# Design review: a nanobody against a predicted transcriptional regulator

Target, a predicted transcriptional regulator from Pseudomonadota: MLDNEFDPEGFEKALSLIKSMDNRNRLFILCLLCDGERTVTEMAEAAELSLSAMSQHLSVLRQADLVETEKYQQSVTYRLKGNEVKQMIALLKKLYCDSAAK

Starting nanobody (VHH, 121 residues): QVQLVETGGGLVQPGGSLRLSCTASGYDGILVALNWVRQAPGKGLEWLSGINTFRERIYYVDSVKGRFTISRDNAKNTLYLQMNSLQPDDTAVYFCARSLAPRRLDDRTYWGQGTQVTVSS

Structure prediction before any mutation:
Amino acid sequence: MLDNEFDPEGFEKALSLIKSMDNRNRLFILCLLCDGERTVTEMAEAAELSLSAMSQHLSVLRQADLVETEKYQQSVTYRLKGNEVKQMIALLKKLYCDSAAK
Amino acid sequence: QVQLVETGGGLVQPGGSLRLSCTASGYDGILVALNWVRQAPGKGLEWLSGINTFRERIYYVDSVKGRFTISRDNAKNTLYLQMNSLQPDDTAVYFCARSLAPRRLDDRTYWGQGTQVTVSS
Repeated sequence: MLDNEFDPEGFEKALSLIKSMDNRNRLFILCLLCDGERTVTEMAEAAELSLSAMSQHLSVLRQADLVETEKYQQSVTYRLKGNEVKQMIALLKKLYCDSAAK
Repeated sequence: QVQLVETGGGLVQPGGSLRLSCTASGYDGILVALNWVRQAPGKGLEWLSGINTFRERIYYVDSVKGRFTISRDNAKNTLYLQMNSLQPDDTAVYFCARSLAPRRLDDRTYWGQGTQVTVSS
């Protein structure tokens, strides 16, 4: 027999992740970060965005706790925080980008 | 492991045309830029054209604009360079390259082996 209790904290975390991904640029940024750490300049070049527009998207992702920075001397890179984004992107690729999924 | 193979090079007379092909295989990361680059005898690398496949935007260096056309066939995972009005100074080894952004040719760039284009009478 199913006896489920609604988890408000888990629901809000899931919603926050979904809201962060509902933008073409932010979804692409998250995909770039699945492949490894990137600087702001690298991501802005790939997305063809200004540094300020890229920084705004990264701020949204940082506030959603999806990315973190790593600083070594004068260099700052972004990377994914945790595994939730990787798992979501892998699922989306399997559902929409893998011809074998038919 | 991304592998890139160029074909279509050869000898052509001045004013002639060639179409180069570059077929990609293997998994890659999110390397959305497809590039054509050439190296003339005794010269450095010269970037010619690229596509950002995320934006579907195409770029050319001014010296080839109007003569060269980049295109791709996603079903065949193949990049093309149509070269018209070829002149002797277009003689070079032509490479395709896959990179993070157009013209961003760094240590993370994947390169093909190159194909020779010779424009001579």

The site was mostly helical. One stretch of the target presented Arg24, Asn25, the nonpolar Phe28, Cys31 and Leu32, and Asp35. Beyond Arg38, in a loop, came an acidic helical stretch bearing Thr41, Glu42, Glu45, Ala46 and Ala47, followed by the loop residue Glu48. The nanobody's CDR1 lay against the nonpolar patch, CDR2 reached from Arg24 to Glu48, and CDR3 faced Glu42 and Glu45.

Residues are numbered sequentially along each chain, not by an antibody scheme. Every structure and every effect on binding described here was computed, not measured. Each round altered the baseline, meaning the best design up to that point.

## 1. Phe54Met/Arg57Glu

Phe54Met/Arg57Glu scored far below the starting design and was dropped. Binder Phe54 had rested against target Arg24, Phe28 and Ala47, while binder Arg57 had formed a salt bridge with target Glu48. The variant could not be placed reliably. Losing the ring and putting an acid near Glu48 were both plausible costs, but this round did not separate them.

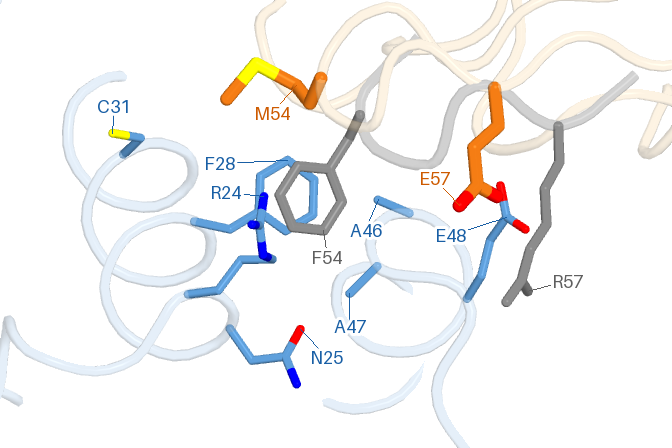
Phe54Met/Arg57Glu, with old side chains in gray, new ones in orange, and target residues including Arg24, Phe28 and Glu48 in blue. In every panel, a dashed line is a polar contact in that particular model; some don't hold up in repeat predictions, and the text doesn't count them.

## 2. Arg104Asn

Arg104Asn was predicted to impair binding, so the starting design remained the baseline. This CDR3 arginine had formed salt bridges with target Glu42 and Glu45, whereas asparagine offered a hydrogen bond to Glu45. Elsewhere, binder Arg55 gained packing against target Ala47. The contacts did not establish whether the cost came from the lost charge or from something particular to asparagine.

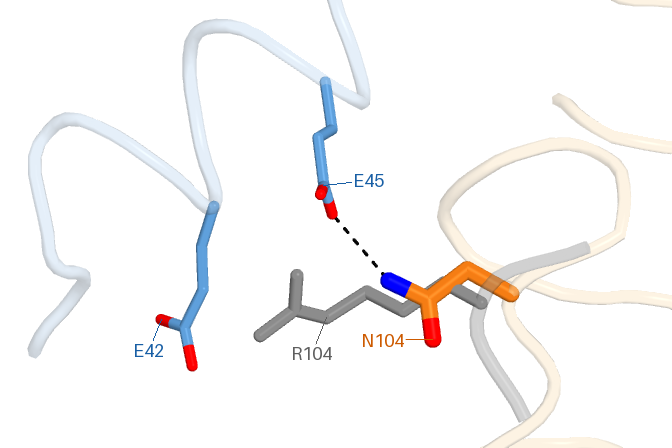
Arg104Asn beside target Glu42 and Glu45.

## 3. Arg55Thr

With Arg55Thr the modelled interface improved, and the variant became the baseline. In CDR2, Arg55 had hydrogen-bonded to target Asn25 and the Ala47 backbone, but had also held its positive charge near target Arg24. Threonine gave up those bonds, kept the packing against target Glu48 and added a hydrogen bond to it. Binder Arg57 also settled against Glu48. A short, neutral hydroxyl side chain probably suited this spot because it could engage the acid without repelling Arg24.

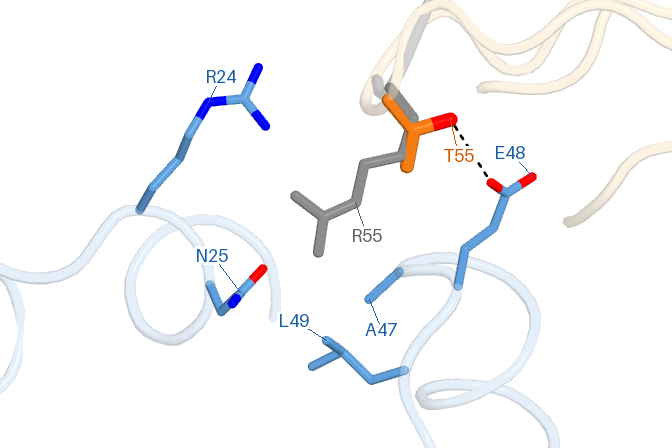
Arg55Thr among target Arg24, Asn25, Ala47 and Glu48.

## 4. Ile30Met/Ala101Glu

Ile30Met/Ala101Glu ranked far worse than the baseline and was discarded. In CDR1, methionine preserved isoleucine's contacts with target Phe28, Cys31 and Asp35 but lost Leu32. In CDR3, Ala101 had lain against target Glu45, so glutamate brought like charges together. Binder Leu100 also lost its contact with target Ala46. Repulsion and poorer nonpolar packing may both have contributed.

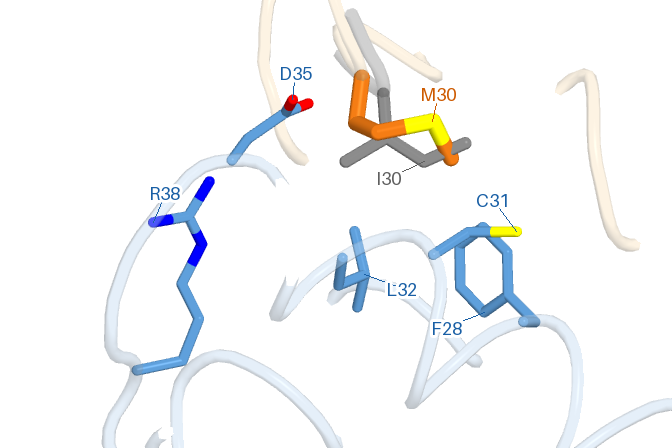
Ile30Met with target Phe28, Cys31, Leu32 and Asp35.

## 5. Asp28Gly/Pro102Val

Asp28Gly/Pro102Val scored above the baseline, and both changes were carried forward. Binder Asp28 had only grazed target Lys93, and glycine made no lasting contact. At binder position 102, proline and valine alike sat at the fringe of target Glu48. Direct contacts therefore did not explain the gain. Adding a glycine and removing a proline both loosen a backbone, which may have helped the loops settle, but neither change could be credited alone.

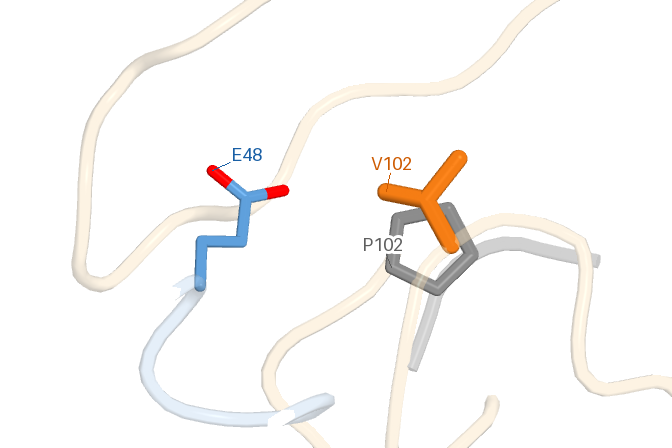
Pro102Val near target Glu48.

## 6. Phe54Met

Phe54Met on its own made the modelled interaction much weaker and was not kept. Methionine retained the backbone hydrogen bond to target Arg24 and still touched Phe28 and Ala47, but no longer packed against Arg24. Farther away, binder Ile30 lost its backbone hydrogen bond to target Asp35, and binder Arg108 its salt bridge to target Glu42, although binder Tyr27 gained contact with target Cys97. Such scattered effects suggested that the flat, rigid ring had helped to seat the whole nanobody.

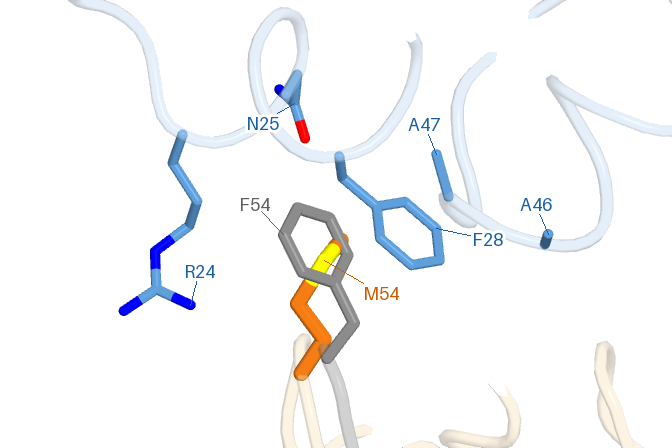
Phe54Met amid target Arg24, Phe28 and Ala47.

## 7. Glu56Gly

Glu56Gly ranked about level with the baseline, which stayed as it was. Although its CDR2 neighbours engaged target Glu48, position 56 made no persistent contact as either glutamate or glycine, consistent with a side chain that contributed little to the interface.

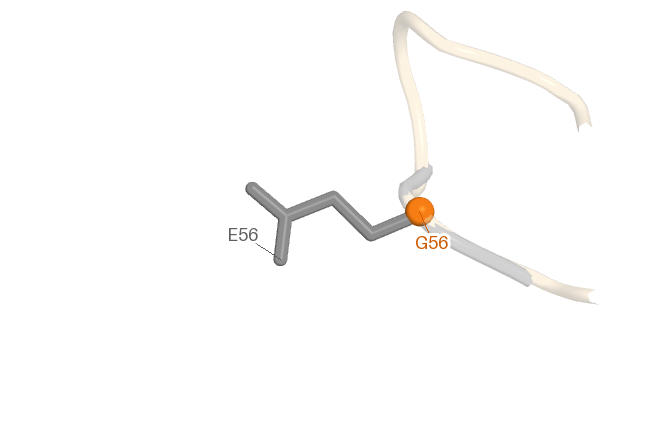
Glu56Gly, with no target residue close enough to be drawn.

## 8. Tyr27His/Phe54Leu

Under Tyr27His/Phe54Leu the modelled interface deteriorated sharply, and the pair was set aside. Binder position 27 traded marginal contacts with target Asp35 and Lys93 for an equally faint one with Cys97. Leucine at 54 held on to target Phe28 but lost Arg24 and Ala47, and the bond from binder Ile30 to target Asp35 disappeared again. Histidine's share was unknown, but the result agreed with round 6 in suggesting that nonpolar character alone could not replace the ring.

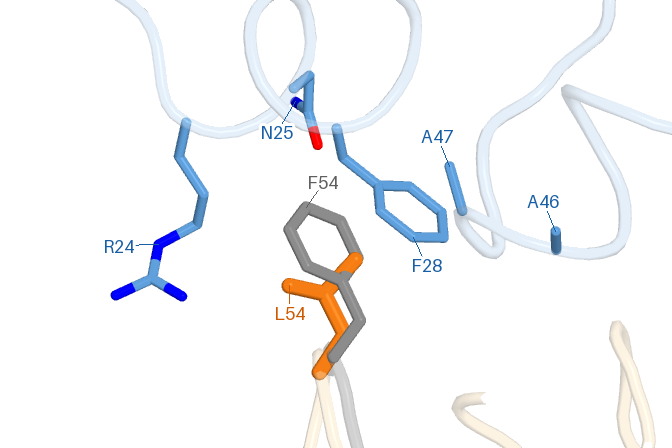
Phe54Leu with target Arg24, Phe28 and Ala47.

## 9. Asn52Gln/Val102Glu

Asn52Gln/Val102Glu fell far below the baseline and went no further. Binder Asn52 had hydrogen-bonded to the backbone of target Ala46 and to Glu48, against which it also packed. No dependable binding geometry emerged for the variant. Glutamine's extra carbon may have pushed the amide out of register, and glutamate at 102 may have been repelled by target Glu48.

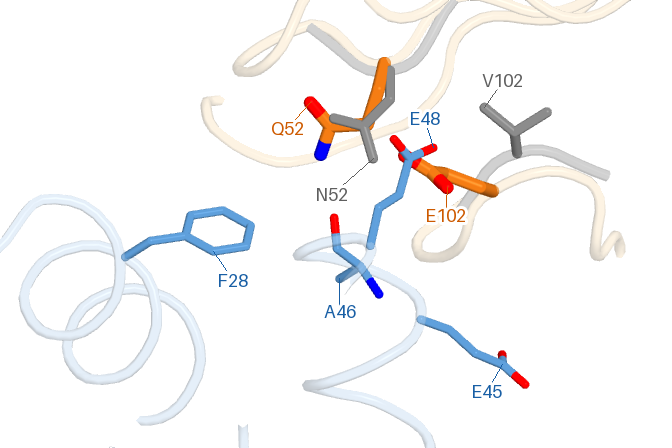
Asn52Gln/Val102Glu laid onto the earlier design's pose, with target Phe28, Glu45, Ala46 and Glu48.

## 10. Arg104Ser

Arg104Ser left predicted binding essentially unchanged, and the baseline kept its arginine. Serine replaced the salt bridges to target Glu42 and Glu45 with a hydrogen bond to Glu45. Asparagine had made the same exchange on an earlier baseline and ranked worse, a difference these contacts did not explain. A positive charge was apparently not essential here.

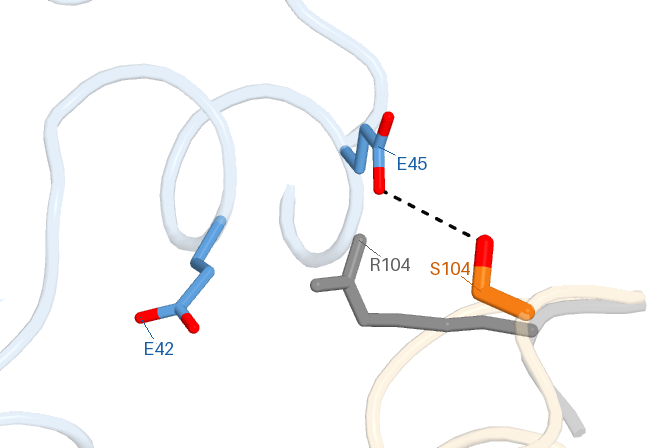
Arg104Ser beside target Glu42 and Glu45.

## 11. Tyr27Glu/Asn52Tyr

Tyr27Glu/Asn52Tyr was predicted to impair binding severely and was rejected. The variant's position on the target was too uncertain to assign contacts. Binder Tyr27 had been peripheral, whereas Asn52 had bonded to target Ala46 and Glu48. A bulky ring might not have fitted where the small amide sat, though the added acid at 27 could also have mattered.

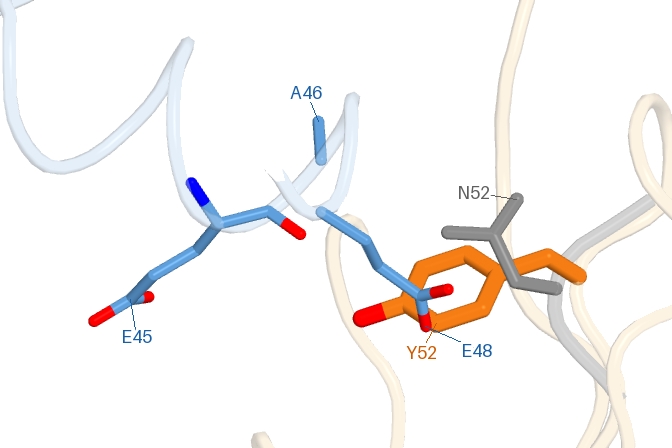
Asn52Tyr overlaid on the earlier design's pose, near target Glu45, Ala46 and Glu48.

## 12. Phe54Thr

Phe54Thr ranked far worse, leaving the baseline in place. It yielded no trustworthy model of the complex. Threonine, short and branched close to the backbone, probably could not cover the surface that phenylalanine had spanned across target Arg24, Phe28 and Ala47.

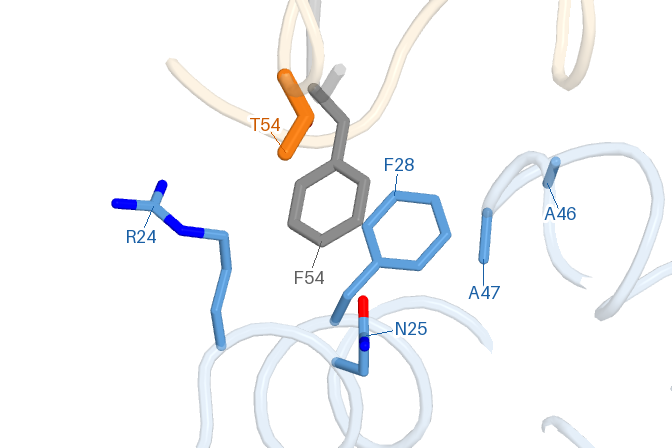
Phe54Thr with target Arg24, Phe28 and Ala47.

## 13. Asn52Val

The modelled interaction became far weaker with Asn52Val, so asparagine stayed. Here too, no reliable placement was found. Valine is similar in size, but its side chain cannot hydrogen-bond to the backbone of target Ala46 or to Glu48. This single change isolated position 52 and, together with the glutamine and tyrosine variants, suggested a need for both polarity and short reach.

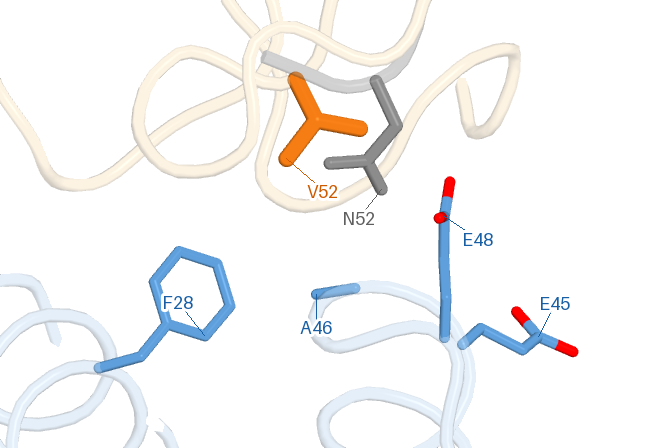
Asn52Val among target Phe28, Glu45, Ala46 and Glu48.

## 14. Ala33Gly

Ala33Gly was predicted to improve binding and joined the baseline. Neither residue at this CDR1 position made sustained contact with the target. However, binder Val32 and Ala101 both gained packing against target Ala46. Removing the methyl group may have let CDR1 and CDR3 close more snugly around that small helical residue.

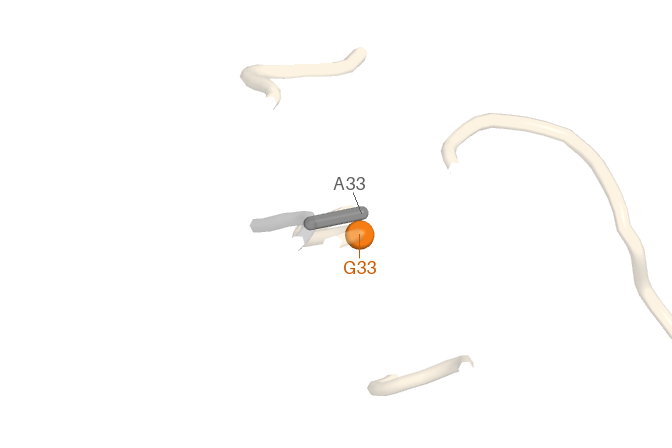
Ala33Gly, with no target residue near enough to appear.

## 15. Phe54Gln

Phe54Gln scored below the new baseline and was not adopted. Glutamine still lay against target Phe28, but the packing against Arg24 and Ala47 was gone, as was the backbone hydrogen bond to Arg24. A flexible polar chain seemed a poor substitute for a broad aromatic face.

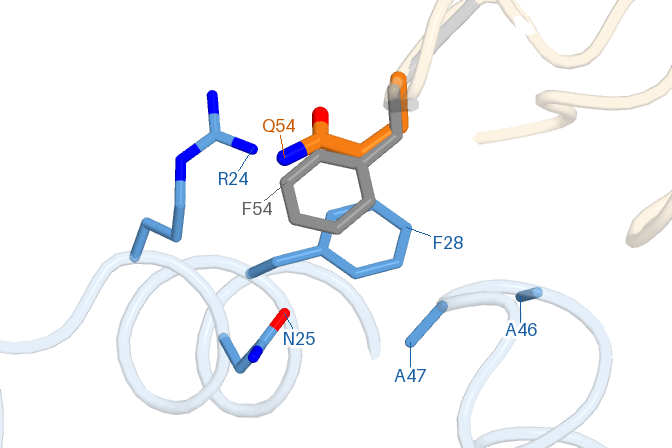
Phe54Gln with target Arg24, Phe28 and Ala47.

## 16. Ile30Val/Tyr59Arg

Ile30Val/Tyr59Arg scored on a par with the baseline and was not carried forward. Valine kept the packing against target Cys31 and Leu32 and the backbone hydrogen bond to Asp35, and added contact with Phe28. Binder Tyr59 had packed against and hydrogen-bonded to target Glu48, whereas arginine found no stable partner. Either both changes were tolerated, or a gain at one offset a loss at the other.

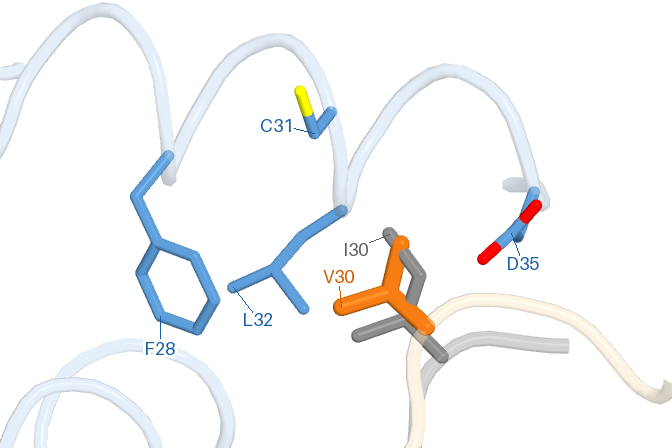
Ile30Val beside target Phe28, Cys31, Leu32 and Asp35.

## 17. Arg104Ser

Arg104Ser, now on the baseline containing Gly33, again ranked about the same, and arginine was retained. As before, a hydrogen bond to target Glu45 replaced the salt bridges to Glu42 and Glu45. The repeat supported the inference that this charge pairing brought little net benefit.

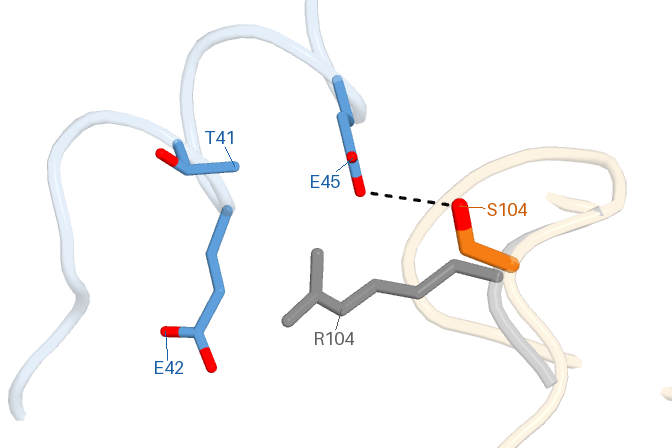
Arg104Ser with target Thr41, Glu42 and Glu45.

## 18. Phe54Tyr

With Phe54Tyr the modelled interaction held steady, and phenylalanine stayed. Tyrosine preserved the packing against target Arg24, Phe28 and Ala47, and hydrogen-bonded to Asn25 and to the backbones of Arg24 and Asn25. It was the only replacement tried at 54 that matched its baseline, which pointed to the aromatic ring as the important feature. The added polar contacts brought no evident gain.

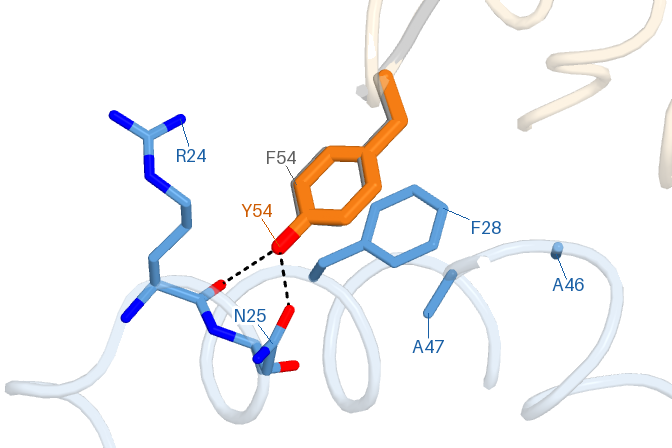
Phe54Tyr amid target Arg24, Asn25, Phe28 and Ala47.

## The best design and what the target favored

The best design carried Asp28Gly/Ala33Gly/Arg55Thr/Pro102Val. It ranked far better than the start, and its interface was predicted with confidence.

Final sequence: QVQLVETGGGLVQPGGSLRLSCTASGYGGILVGLNWVRQAPGKGLEWLSGINTFTERIYYVDSVKGRFTISRDNAKNTLYLQMNSLQPDDTAVYFCARSLAVRRLDDRTYWGQGTQVTVSS

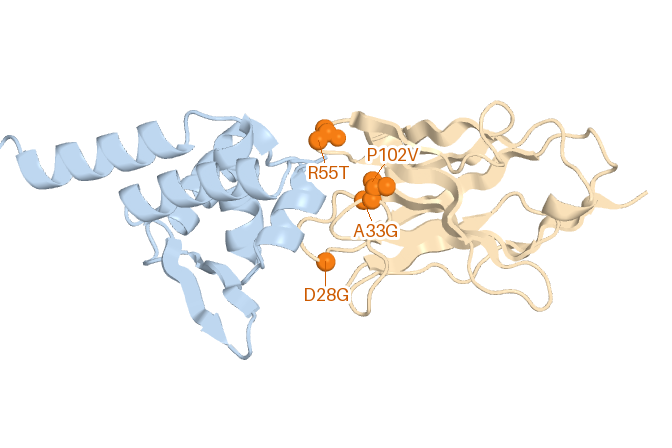
The whole final complex, with the target in pale blue, the binder in pale orange and the side chains that differ from the start as orange spheres.

The predictions favored an interface anchored by CDR2. Binder position 54 called for phenylalanine or tyrosine across target Arg24, Phe28 and Ala47, and position 52 for asparagine linking target Ala46 and Glu48. Threonine was preferred to arginine at 55, where it joined binder Arg57 and Tyr59 around Glu48.

Around this core, the best model placed binder Ile30 and Val32 on the nonpolar patch, and Leu100 and Ala101 against target Ala46. Glycine at 33 and the Gly28/Val102 pair appeared to help indirectly, while position 104 accepted arginine or serine but fared worse with asparagine. The predictions argued most clearly against nonaromatic residues at 54 and against replacing Asn52. Acids at binder positions 57, 101 and 102, near the target's glutamates, also looked worth avoiding, though each was tried only alongside another change.